Biochemist: The target is Protein LURP-one-related 7 from Arabidopsis thaliana: MADSETPYHPDPEDLRRIPVDLFASKKLPGLSSGDLGFADSSEHLVFILRKSSSSLKSLLDSSGVPLFSISRLHNGVWELHKGDVEKRKDLVLTVKRTSKRFSKTESEVSFAGESSENLVIKGVPFQKSCTIYSQDSIVAQTSLMYKLRQIYVGRSKFRLTIFPGSIDHSLVVAMVAIFLQG

The starting nanobody is: ELQLVESGGGLVQAGGSLTVSCAASGFTFDDYAMGWSRQAPGKERELVAGITSGGSTYYADTVKGRFTISRDNAKNTLYLQMNSLKPEDTAMYYCAADYLFGEWTDFDYWGQGTQVTVSG

Structure prediction before any mutation:
Amino acid sequence: MADSETPYHPDPEDLRRIPVDLFASKKLPGLSSGDLGFADSSEHLVFILRKSSSSLKSLLDSSGVPLFSISRLHNGVWELHKGDVEKRKDLVLTVKRTSKRFSKTESEVSFAGESSENLVIKGVPFQKSCTIYSQDSIVAQTSLMYKLRQIYVGRSKFRLTIFPGSIDHSLVVAMVAIFLQG
Amino acid sequence: ELQLVESGGGLVQAGGSLTVSCAASGFTFDDYAMGWSRQAPGKERELVAGITSGGSTYYADTVKGRFTISRDNAKNTLYLQMNSLKPEDTAMYYCAADYLFGEWTDFDYWGQGTQVTVSG
Repeated sequence: MADSETPYHPDPEDLRRIPVDLFASKKLPGLSSGDLGFADSSEHLVFILRKSSSSLKSLLDSSGVPLFSISRLHNGVWELHKGDVEKRKDLVLTVKRTSKRFSKTESEVSFAGESSENLVIKGVPFQKSCTIYSQDSIVAQTSLMYKLRQIYVGRSKFRLTIFPGSIDHSLVVAMVAIFLQG
Repeated sequence: ELQLVESGGGLVQAGGSLTVSCAASGFTFDDYAMGWSRQAPGKERELVAGITSGGSTYYADTVKGRFTISRDNAKNTLYLQMNSLKPEDTAMYYCAADYLFGEWTDFDYWGQGTQVTVSG
């Protein structure tokens, strides 16, 4: 059986891209107890969400290198900082809940610096329902991998679909992780 | 070791109110999504209400508007305030906890339950 020797290589000048799916699961090879893994369709880890000993959490790459730290402030605002939980660097973004009606929640993502464009996240956090909007475009969306009478749900908790765009996938995952906890 | 102990169940008349509580120990309570599920005799367990670590809530349609879930992180306690109770609310009520995110019906940890009986 031939290995994948014809990898997908999008033409840079064509810029055609397809959505990327990541599958969130607590049960993947290489995950420590208490971690949440985000894997590709072949179950290869791409990101790891890890709890620290406080209310802080780390988003790590597949090699375990810290990308971001996630913290919740007393006023309910969430902060994302670059780097390790113990030596946090610059603030990257904040997430603040702007609306709650019954189970439905809306939050606003504000990027640090001089960016004028905020993102909006809408959904039902407890049910892993989350859609990230940039103005009128969808950046990313979760799908609940729920077992129905005729359908089975594996150990994945949800699927995250990231649509083509300019936002780094690690930032999308961080925003989802924040929203689903808040 | 993580422990969840429910209390406050009992017999109540239809239309009445009752609060059940869940005392949690052995873990950092603030970091867990918490939920209440119930199981009536001969029926499958169903999720009644949930609350994330950040305080966002969820209610099943059958209890929406009548039940209120809340958490007191200083006391490591989860609550379910049940108003306008009906005989069909009769069930064993279970406290549940899940690290990071709550599962639909597959929480990591469960309590032993407290019985709520609503007489008509």

Structural biologist: All structures and effects here are computed, not measured, with each effect resting on a prediction model's score for the interface.

Biochemist: The first design is G35→A + T105→W, in CDR1 and CDR3. Neither original residue has a steady target contact. What happens?

Structural biologist: Predicted affinity is essentially unchanged, so the start stays. W105 rests against target I151 and Y152, and A35 grazes target F126, without evident benefit.

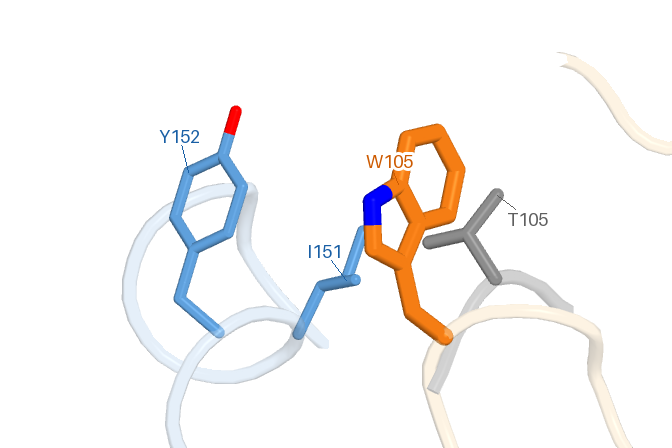
T105→W near target I151 and Y152, with the old side chain gray, the new orange and target residues blue. Throughout, dashed lines are the polar contacts of just the one model drawn; the text goes by what most predictions agree on, which may be fewer bonds.

Biochemist: And Y99→Q? This CDR3 tyrosine lies against target G34 and K51, and its backbone hydrogen-bonds to target K26.

Structural biologist: The modelled interaction probably gets weaker, and the change is dropped. Glutamine keeps only the K51 contact, perhaps because it covers less surface than the ring.

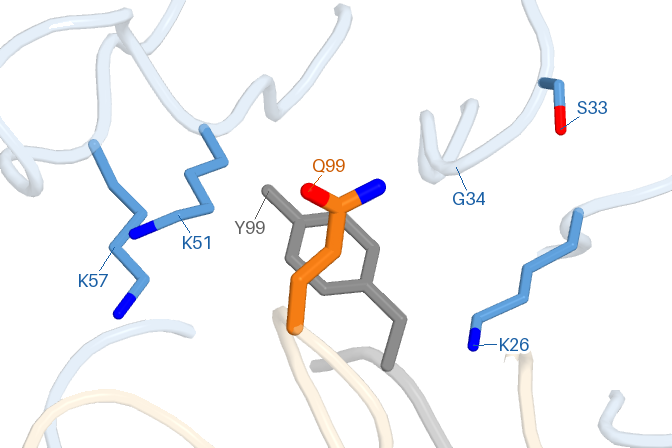
Y99→Q with target K26, G34 and K51.

Biochemist: What about Y99→L + L100→W? Binder L100 touches target L49 and K57.

Structural biologist: The pair is predicted to boost binding and is carried forward. L99 touches only target K51. W100 keeps the old partners, adds target L36 and R50, and hydrogen-bonds to the target's G34 backbone. Its broad ring plausibly suits these leucines and long basic side chains, though neither change is tested alone.

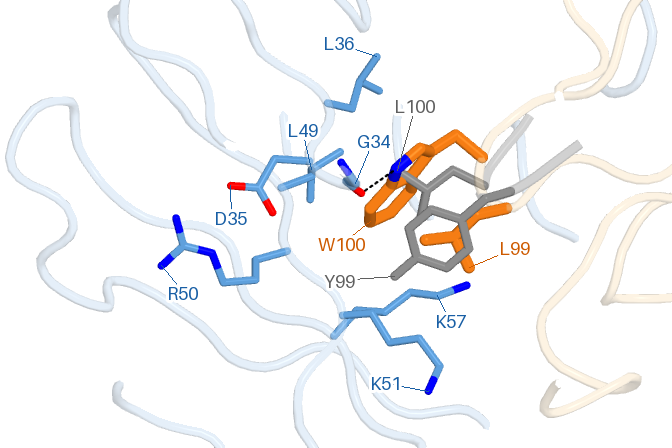
Y99→L + L100→W among target G34, L36, L49 and K51.

Biochemist: In CDR2, G55 hydrogen-bonds through its backbone to target K100. Does G55→Q matter?

Structural biologist: It scores about level with the best design so far and isn't kept. The same bond forms, as it needs no particular side chain.

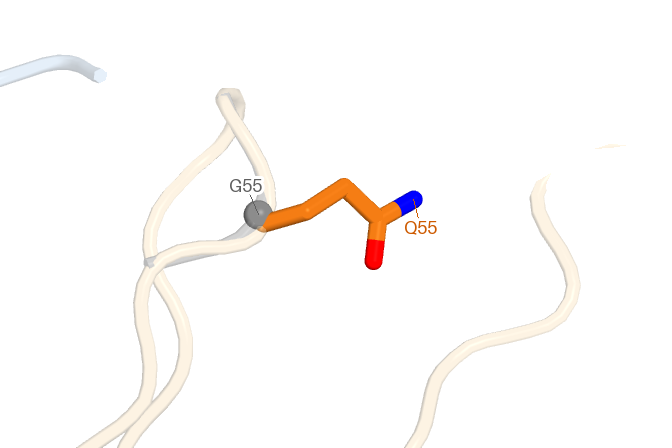
G55→Q, with no target residue close enough to draw.

Biochemist: How about D98→E + F107→Y in CDR3? D98 forms a salt bridge with target K26, and F107 sits against target F126.

Structural biologist: Predicted affinity decreases sharply, so both are discarded. E98 pairs with target K128 instead, Y107 moves to target Y152, and binder D31 loses its bridge to target K51. An extra methylene or hydroxyl can apparently redirect contacts, but the blame can't be divided.

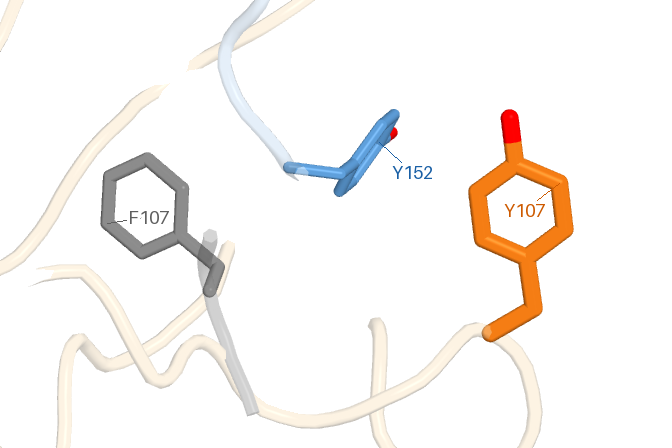
F107→Y near target Y152, with the old binder laid onto the new pose.

Biochemist: Next is L99→Q + W100→Y + T105→S. L99 touches target K51, W100 occupies the target's L36 and L49 patch, and T105 brushes target Y152 and S156.

Structural biologist: The modelled interaction is about as strong, and nothing is adopted. Y100 covers much the same patch, it and Q99 hydrogen-bond to the target backbone, and S105 has no lasting contact. Another aromatic ring seems workable at 100.

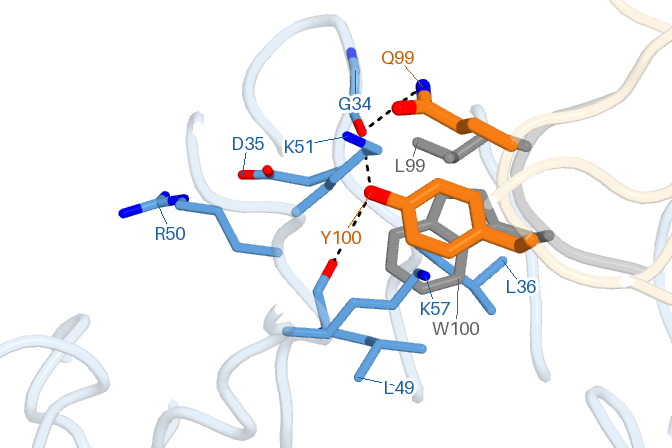
L99→Q + W100→Y with target G34, L36 and L49.

Biochemist: What of F27→R + S53→E? F27, in CDR1, has no stable contact. S53, in CDR2, hydrogen-bonds with target R72 and Q181.

Structural biologist: This is superior by the score and becomes the best design so far. E53 forms salt bridges with target K51, K57 and R72, plus a backbone bond with Q181. R27 stays off the target, so an acid meeting a basic cluster is the likely reason, although the changes aren't separated.

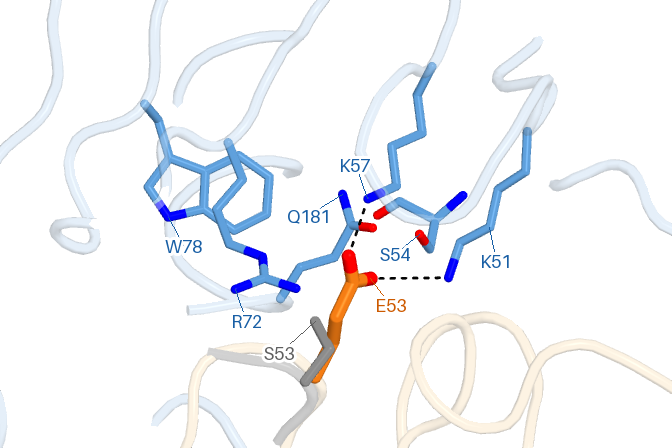
S53→E with target K51, K57, R72 and Q181.

Biochemist: Then E53→Q + W100→S + F101→M + T105→W? E53 has those bridges and W100 its leucine patch. F101 nestles among target L36, F158, A177 and L180, and T105 meets target Y152.

Structural biologist: Predicted affinity hardly moves, and the set isn't kept. Q53 loses the bridges, S100 hydrogen-bonds to target K26, M101 retains target L36 and L180, and W105 finds no steady partner. The contacts don't explain why so much loss is tolerated.

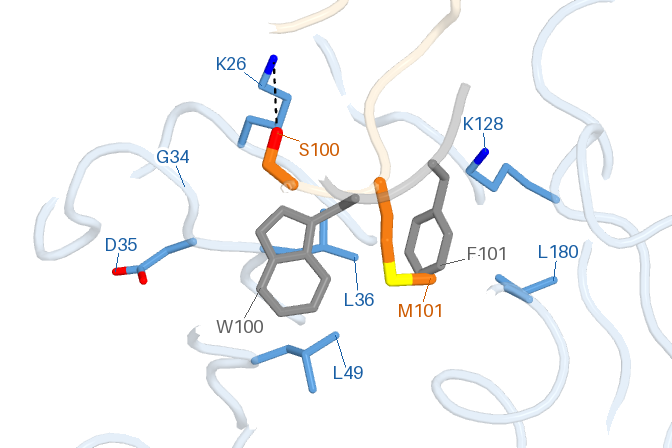
W100→S + F101→M with target K26, L36 and L180.

Biochemist: And T57→W + W100→D + D106→N + D108→E? T57, in CDR2, has no regular partner. W100 fills its patch, D106 contacts target K26, R155 and S156, and D108 bridges to K26.

Structural biologist: That is predicted to diminish binding greatly and is rejected. The binder shifts position. W57 meets target K100 and F102, but D100, N106 and E108 only skim the target. A charge may fit the leucine patch poorly, or disturbing the aspartates may be costly.

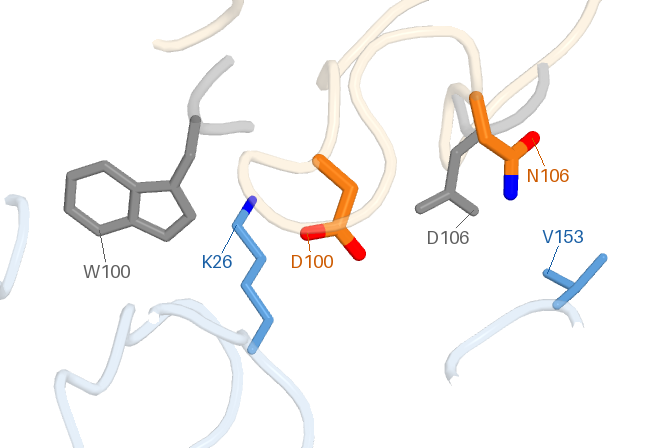
W100→D + D106→N near target K26 and V153, with the old binder laid onto the new pose.

Biochemist: What does G35→A + L99→Q + E103→Y + W104→P + T105→W do? G35 and W104 lack steady contacts, L99 touches target K51, E103 bridges to target K128, and T105 touches target Y152.

Structural biologist: Predicted affinity increases slightly, and all five are carried forward. Y103 lies against target K128, L144 and R155, and W105 against target Y146. Q99 keeps a backbone bond to target K51, A35 grazes target F126, and P104 stays free. The added aromatic packing may help, but W105 also appears in two designs with no gain, and no change is isolated.

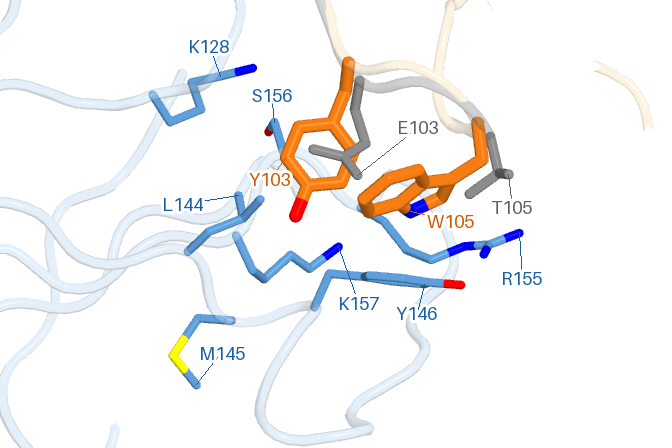
E103→Y + T105→W with target K128, L144, Y146 and R155.

Biochemist: With P104 making no steady contact, what about P104→S?

Structural biologist: The score is much the same, so proline remains. Serine doesn't engage the target either.

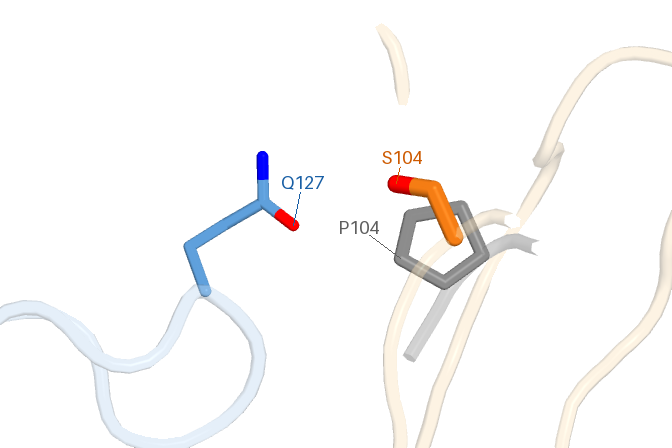
P104→S near target Q127.

Biochemist: And Y58→N in CDR2? The tyrosine leans on target F126 and Q127, hydrogen-bonding to the latter.

Structural biologist: Predicted binding holds steady, and tyrosine stays. Asparagine keeps both partners and adds a hydrogen bond to target S103, perhaps offsetting the lost ring.

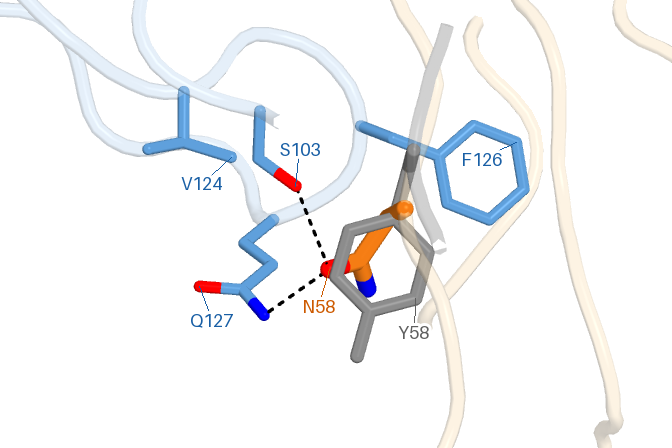
Y58→N with target S103, F126 and Q127.

Biochemist: How does P104→D fare, replacing that same free proline?

Structural biologist: It is neither superior nor inferior by the score, and isn't adopted. Aspartate also finds no steady partner, suggesting a tolerant position.

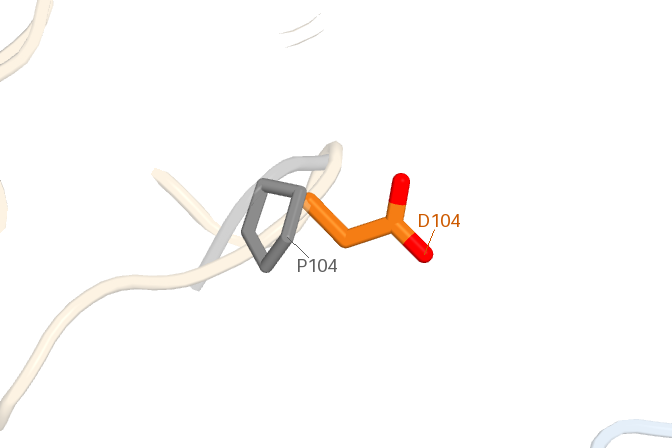
P104→D, with no target residue near enough to show.

Biochemist: What about Y58→T + F101→Q? Y58 contacts target F126 and Q127, and F101 the largely hydrophobic site around target F158 and L180.

Structural biologist: The modelled interaction is comparable, so neither is kept. T58 hydrogen-bonds to target S103 and Q127. Q101 leaves the hydrophobic site and hydrogen-bonds with target F126, K128 and S156, which may compensate.

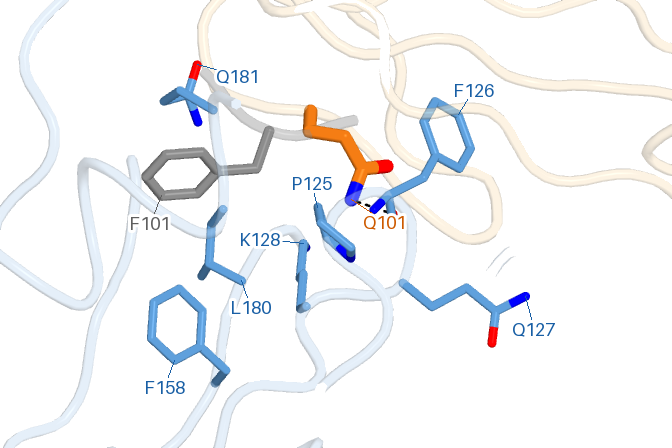
F101→Q with target F126, K128, F158 and L180.

Biochemist: Which design is best overall?

Structural biologist: The one carrying F27→R + G35→A + S53→E + Y99→Q + L100→W + E103→Y + W104→P + T105→W, which is far superior to the start by the score: ELQLVESGGGLVQAGGSLTVSCAASGRTFDDYAMAWSRQAPGKERELVAGITEGGSTYYADTVKGRFTISRDNAKNTLYLQMNSLKPEDTAMYYCAADQWFGYPWDFDYWGQGTQVTVSG

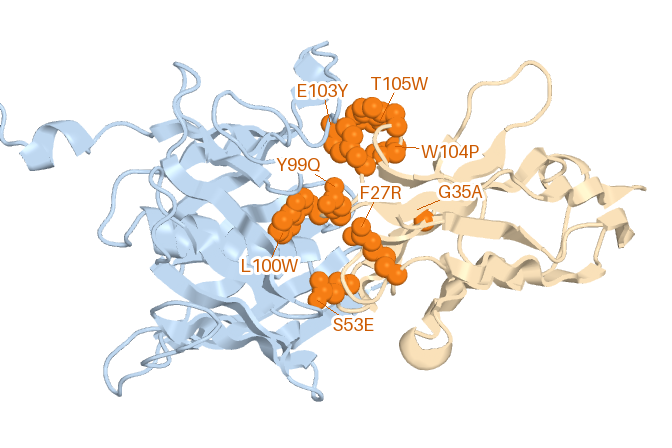
The final complex, with the target pale blue, the binder pale orange and side chains that differ from the start as orange spheres.

Biochemist: So what does this target want from a binder?

Structural biologist: The predictions favor acids facing its lysines: binder D31 at target K51, E53 at target K57, and D98 and D108 at target K26. They also favor CDR3 aromatics: tryptophan or tyrosine at 100 against target L36 and L49, F107 against target F126, and possibly Y103 and W105 near target L144 and Y146. CDR2 adds backbone hydrogen bonds to target R97, K100 and Q181.

Not every contact appears essential. Binder positions 55, 58, 101 and 104 accept alternatives, and one combination even tolerates Q53 with S100. The predictions argue against D98→E together with F107→Y, and against the combination that puts aspartate at 100 while altering T57, D106 and D108. Both remove a salt bridge to target K26, though the D98 bridge is lost elsewhere without penalty, so the displaced packing may matter too.